The target is ATP-dependent DNA helicase Q1 from Acropora, possibly a single domain of it.

Target sequence: MADALQECLSQFPKIDSLKPEQKQAMEPLLAGQDVMAILQTGFGKSLIYQMFCMAKLSSNANASVLVLSPLNSIIEEQVNELNDLGLPSVQLKENDADCLKAISEGKFRFIFCSG

Starting minibinder: PLSDEEYDAFIDRVLDIIARANGDPDARPRQRAFIAEGESFIFRLRREDEESDDPNYITASEAEERAREALRDSEAEAELNSRPFRAFLRRLRR

Modelled complex:
Amino acid sequence: MADALQECLSQFPKIDSLKPEQKQAMEPLLAGQDVMAILQTGFGKSLIYQMFCMAKLSSNANASVLVLSPLNSIIEEQVNELNDLGLPSVQLKENDADCLKAISEGKFRFIFCSG
Amino acid sequence: PLSDEEYDAFIDRVLDIIARANGDPDARPRQRAFIAEGESFIFRLRREDEESDDPNYITASEAEERAREALRDSEAEAELNSRPFRAFLRRLRR
């Protein structure tokens, strides 16, 4: 678990280490548990789910994450950032059959749905 | 706009598609997380019928209560009324 977390962190060149609260959220997630995490403003909650997916990819090359977010502007930012990092990502809008087909073909690591 | 039931059905359909695409059609995504900004706390979530002495392993109902208290009067308070948060709680209780 600690090795997987360190290996994932190395893929984020702008981040030297996780803050204690981020580690506290990541450890139960990596252990397969359901988690509620409230983090202080500026603690990078998107990094939590990004690292979770990358850690899962180390054991399952087809792993992916569904993210439900209430704000479309945040989704657009995150999709662009993840694609720039080489993590294929998409926003799935309701009734988008073409997008669902692409998802069924395993093309994406992150799938975002608005609230 | 979708009703809560239609939204849950949509999420279930997407999760099934993802599971099939990932080559594991029998594995339901069991792991769920709610992440927000506010007063810091982290809890593991247990089923209502499970017993535990661990004060950091709590039910969805207690977690909802703690989240509403922790996010009261914050910018993130609105997330507790959002469709994604309500769906998160419903799925934990299923």

All structures here, and all verdicts on whether a mutation helps, harms or spares binding, come from computation rather than measurement.

## Candidate 1: Ala36Ile and Glu79Asp

Together, Ala36Ile and Glu79Asp leave predicted affinity essentially unchanged, and neither is kept. In the binder's first strand, Ile36 preserves the backbone hydrogen bonds to target Ala37 and Leu39 and adds contact with target Ile38. In the third helix, the shorter Asp79 gives up the salt bridge to target Lys45 and only grazes target Pro70. Gain and loss may cancel, or both may be small.

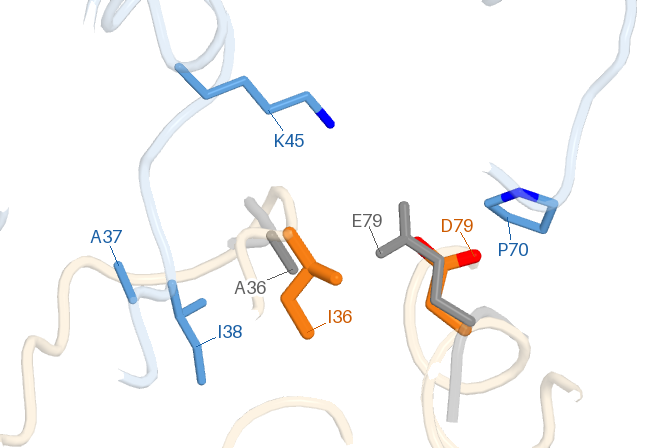
Ala36Ile and Glu79Asp with target Ala37, Ile38, Lys45 and Pro70; old side chains are gray, new ones orange and target residues blue. Here and below, any dashes link polar atoms that lie close in one sampled model; the text goes by what most predictions agree on, which may be fewer bonds.

## Candidate 2: Phe43Tyr

Phe43Tyr ranks far lower and is discarded. Phe43, in the binder's second strand, pairs its backbone with target Met36, but the tyrosine variant cannot be placed reliably on the target. The added hydroxyl may be hard to accommodate in nonpolar surroundings, though no dependable contacts exist to confirm this.

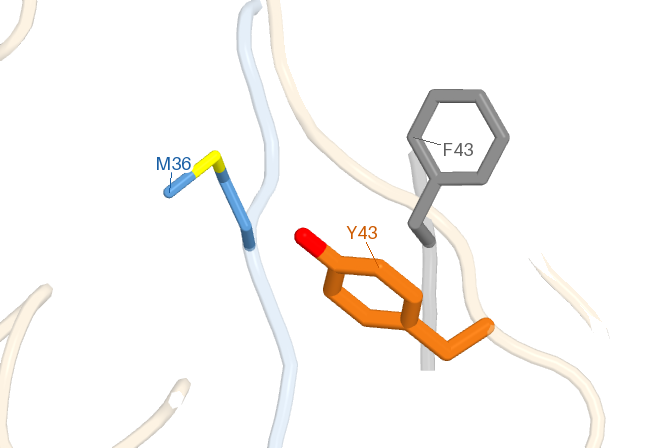
Phe43Tyr near target Met36, with the variant laid onto the earlier design's pose.

## Candidate 3: Leu45Ile

Predicted affinity increases with Leu45Ile, which enters the working design. Just past the binder's second strand, Ile45 retains the backbone hydrogen bond to target Asp34 and still touches that residue and target Val35. It loses target Met36, so the contacts do not explain the gain. A β-branched side chain favors an extended backbone and may steady the end of the strand.

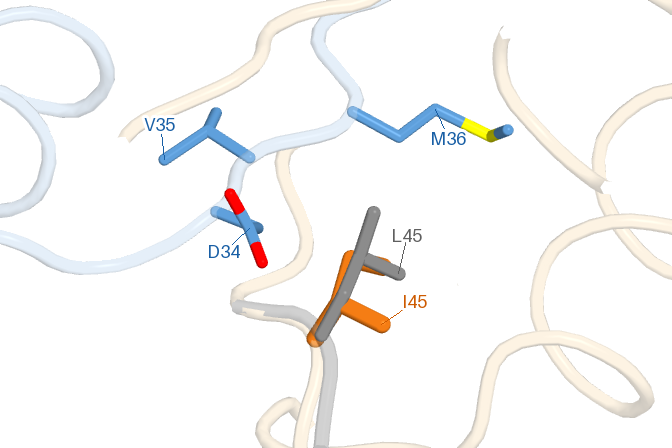
Leu45Ile beside target Asp34, Val35 and Met36.

## Candidate 4: Asn22Gln and Glu37Leu

The pair Asn22Gln and Glu37Leu ranks level with the working design and is set aside. In the binder's first helix, Asn22 hydrogen-bonds to the backbone of target Asn62; Gln22 instead bonds with target Asn60 and Ser64 and touches target Ala63. In the first strand, Leu37 still meets target Thr41 but loses the glutamate's hydrogen bond to it and its contact with target Lys45.

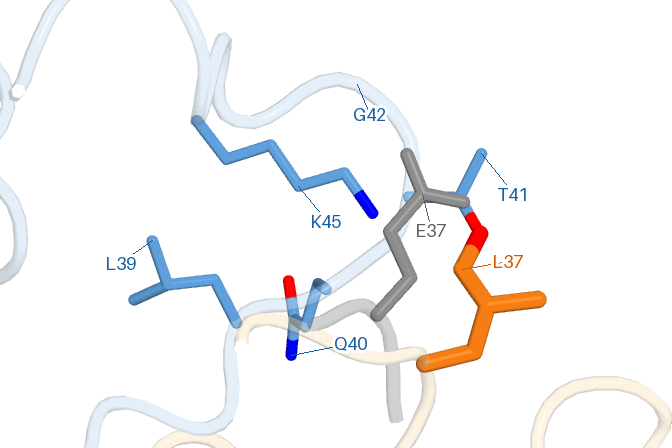
Glu37Leu with target Leu39, Gln40, Thr41, Gly42 and Lys45.

## Candidate 5: Arg13Ile and Ala67Tyr

Arg13Ile with Ala67Tyr makes little difference to the ranking, so both are dropped. Arg13, in the binder's first helix, only brushes target Leu100, and Ile13 finds no lasting partner. In the second helix, Tyr67 extends alanine's contact with target Met36 to target Ile38, while binder Leu71 loses Ile38. The larger ring may simply replace a neighbor's contribution.

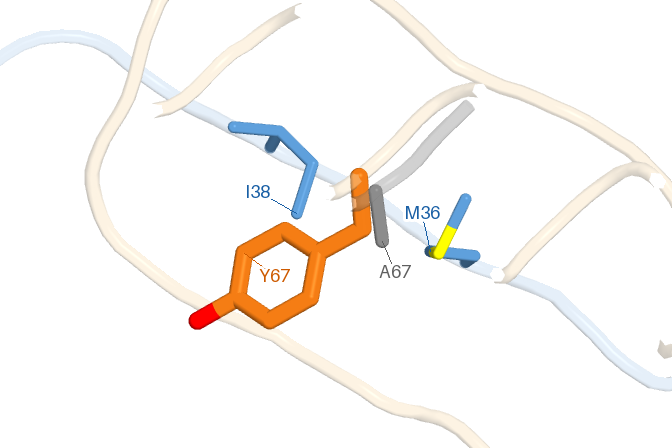
Ala67Tyr next to target Met36 and Ile38.

## Candidate 6: Asn22Gln

With Asn22Gln alone, predicted affinity holds steady, and the working design keeps asparagine. The longer amide again trades a hydrogen bond to the backbone of target Asn62 for one to that of target Ser64. Binder residue 22 also bonds to target Asn60 through its own backbone, as binder Ala21 now does to Asn62. The exchange appears roughly even.

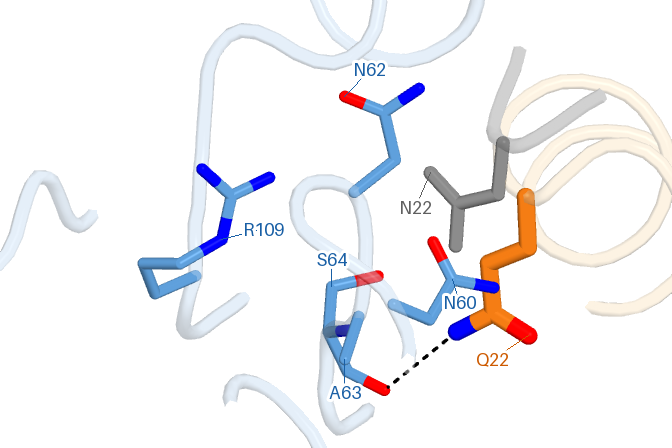
Asn22Gln among target Asn60, Asn62, Ala63, Ser64 and Arg109.

## Candidate 7: Ala33Leu

Ala33Leu neither raises nor lowers the ranking appreciably and is not retained. Ala33, in the binder's first strand, rests against target Leu29, and leucine reaches target Val35 as well. This nonpolar patch evidently has room for a larger group but offers little reward for it.

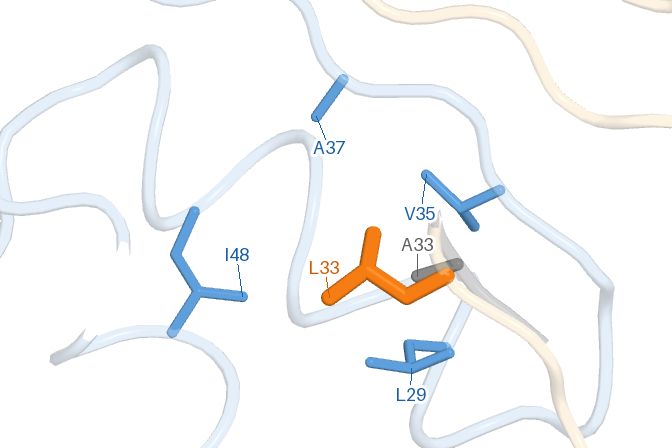
Ala33Leu with target Leu29, Val35, Ala37 and Ile48.

## Candidate 8: Leu71Met

Predicted affinity stays much the same with Leu71Met, so leucine remains. Both side chains reach from the binder's second helix to target Ile38. Similar size and nonpolar character probably make them interchangeable here.

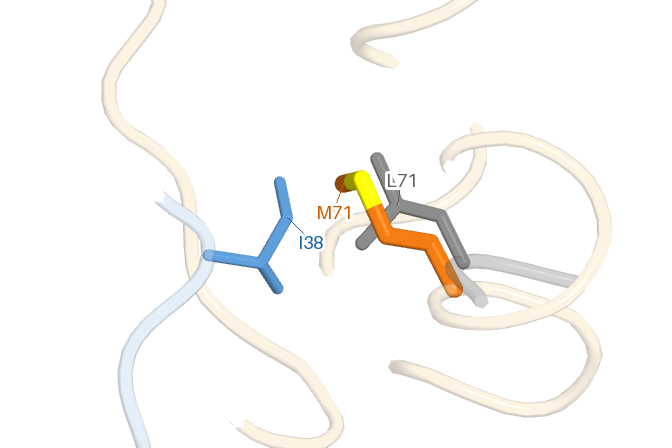
Leu71Met beside target Ile38.

## Candidate 9: Ile17Val and Phe41Val

Combining Ile17Val and Phe41Val increases predicted affinity, and both join the working design. In the binder's first helix, Val17 keeps target Ile103 and Ser104 and gains target Leu100. In the second strand, Val41 maintains backbone pairing and contact with target Ile38 but gives up target Met36, which binder Phe43 now touches. Smaller side chains may let the surfaces settle together, though neither mutation can be credited separately.

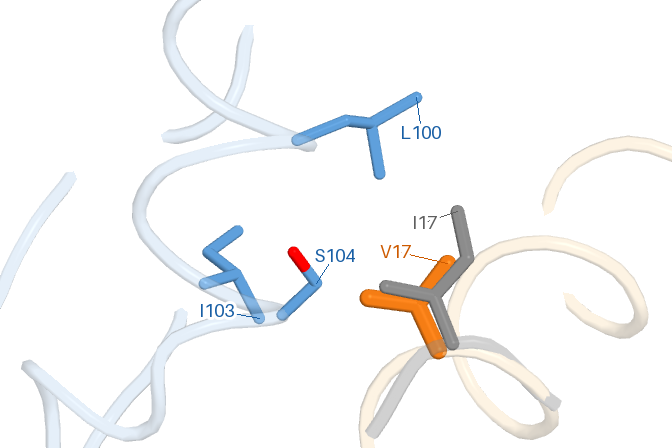
Ile17Val with target Leu100, Ile103 and Ser104.

## Candidate 10: Gln31Leu

Gln31Leu decreases predicted affinity and is rejected. From the loop before the binder's first strand, Gln31 hydrogen-bonds to the backbone of target Leu29 and Gln33 and lies against target Gly32 and Phe52. Leucine cannot make those side-chain bonds and turns up beside target Leu68, while binder Arg32 loses its backbone bond to target Asp34. The amide probably anchors the approach to the strand.

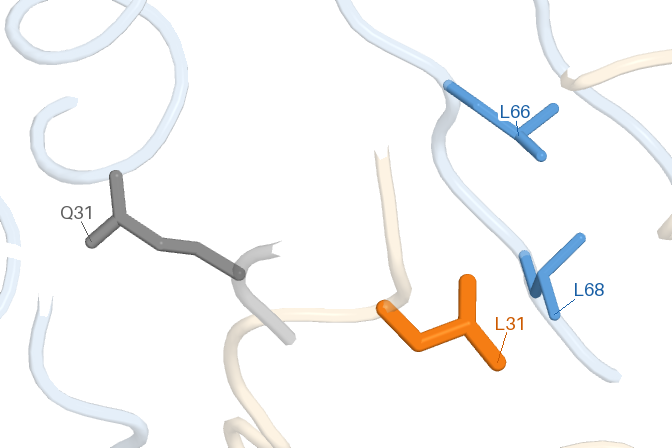
Gln31Leu with target Leu66 and Leu68, the old binder laid onto the new pose.

## Candidate 11: Ala33Pro and Arg83Asp

Predicted affinity falls sharply with Ala33Pro and Arg83Asp, and neither is carried forward. Pro33 still touches target Leu29, but proline is poorly suited to a strand. In the binder's fourth helix, Asp83 stays against target Gly115 yet loses arginine's hydrogen bond to that backbone and its salt bridge to target Glu94. Strand distortion, repulsion between like charges, or both could be responsible.

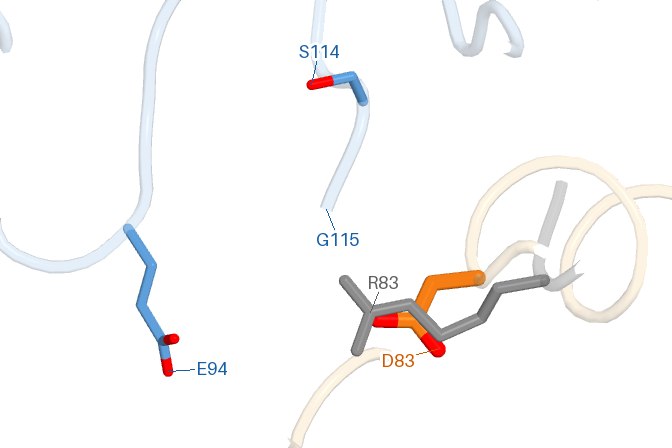
Arg83Asp near target Glu94, Ser114 and Gly115.

## Candidate 12: Asn22Gln

On the present working design, Asn22Gln ranks higher and is adopted. Gln22 engages target Asn60, Ala63 and Ser64 as before, but the asparagine it replaces now merely touches target Asn62, without a hydrogen bond. With less to surrender, the same exchange may become profitable. The gain comes despite loss of the salt bridge between binder Arg83 and target Glu94.

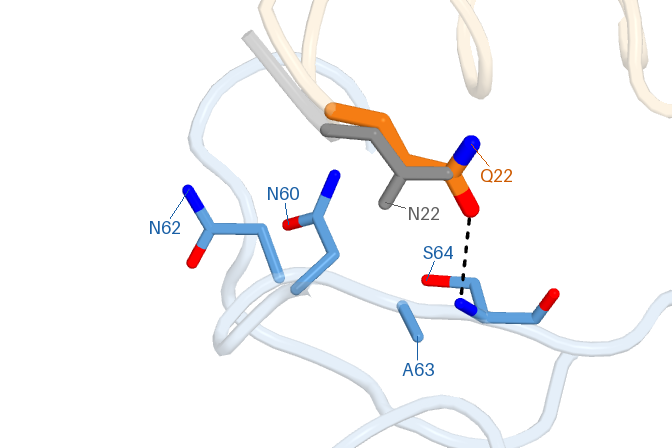
Asn22Gln with target Asn60, Asn62, Ala63 and Ser64.

## Candidate 13: Gln22Leu

Gln22Leu ranks lower, so glutamine stays. Leu22 preserves its backbone bond to target Asn60 and lies against that residue and target Asn62, but loses the Ala63 contact and the hydrogen bond to the Ser64 backbone. This target loop seems to prefer a side chain that can satisfy its polar groups.

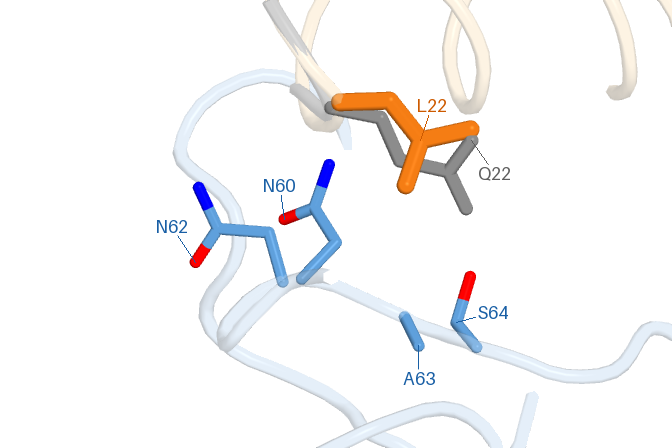
Gln22Leu beside target Asn60, Asn62, Ala63 and Ser64.

## Candidate 14: Ala33Leu

Ala33Leu again leaves predicted affinity about where it was, and alanine is kept. The binder's leucine now spreads beyond target Leu29 to both Val35 and Tyr49. Even this broader nonpolar contact brings no evident benefit.

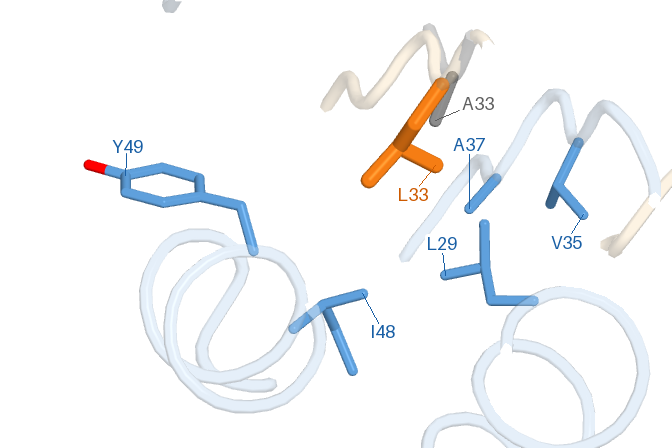
Ala33Leu among target Leu29, Val35, Ala37, Ile48 and Tyr49.

## Candidate 15: Leu2Phe

The ranking hardly moves with Leu2Phe, which is left out. At the binder's N-terminal loop, either side chain leans on target Glu94. A charged partner presumably offers an aromatic ring little more than it offers leucine.

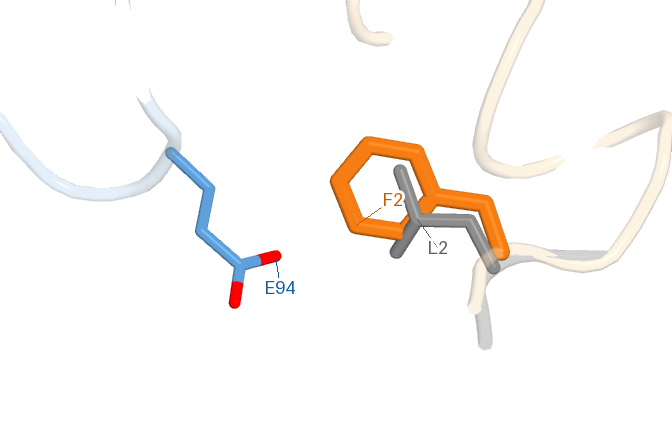
Leu2Phe next to target Glu94.

## Candidate 16: Arg32Phe and Glu79Arg

Arg32Phe and Glu79Arg together preserve predicted affinity without improving it, and the working design stands. Phe32 loses the salt bridge to target Asp34 but keeps the first strand's backbone bonds to target Asp34 and Val35. Arg79 abandons the salt bridge to target Lys45 and only skims target Pro70. Both ion pairs appear dispensable, although a new hydrogen bond from binder Arg72 to target Thr41 may compensate.

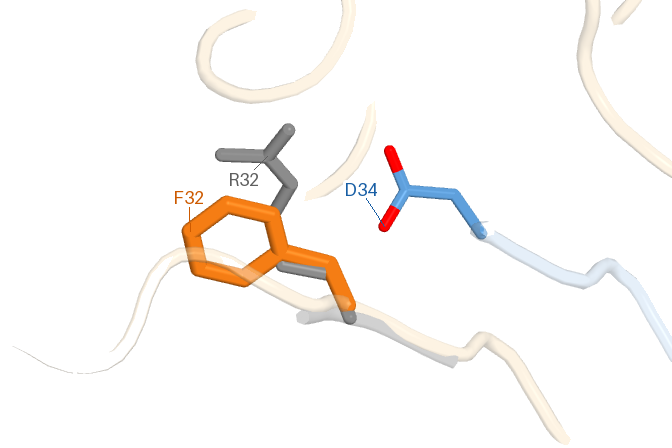
Arg32Phe beside target Asp34.

## What the target wants

The best design carries Ile17Val, Asn22Gln, Phe41Val and Leu45Ile. It ranks far higher than the starting minibinder, and its interface is predicted with confidence.

Final sequence: PLSDEEYDAFIDRVLDVIARAQGDPDARPRQRAFIAEGESVIFRIRREDEESDDPNYITASEAEERAREALRDSEAEAELNSRPFRAFLRRLRR

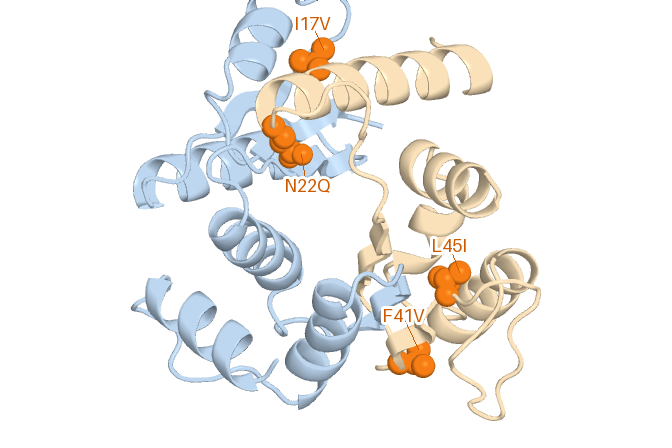
The final complex, with the target pale blue, the binder pale orange and side chains that differ from the start as orange spheres.

The predictions favor an interface built on backbone pairing, with binder residues 32–38 and 41–45 running along target Asp34 to Leu39. Nonpolar side chains suit the surface around target Met36 and Ile38: isoleucine at binder position 45, phenylalanine at 43, and valine at 41, tested only alongside Val17. The binder's first helix supplies another nonpolar face, with Phe10, Ile11, Val14, Leu15, Val17 and Ile18 covering target Leu66, Leu68, Leu92, Leu100, Ile103 and Ile111.

Where the target's backbone offers hydrogen bonds, the predictions favor glutamine, at binder position 31 and, once the other improvements are in place, at 22. They disfavor leucine at either site, tyrosine at 43, and the combination of Pro33 with Asp83. Extra bulk at binder positions 2, 33, 36 and 67 brings no clear predicted gain in the candidates tried, and the salt bridges from 32 and 79 appear optional.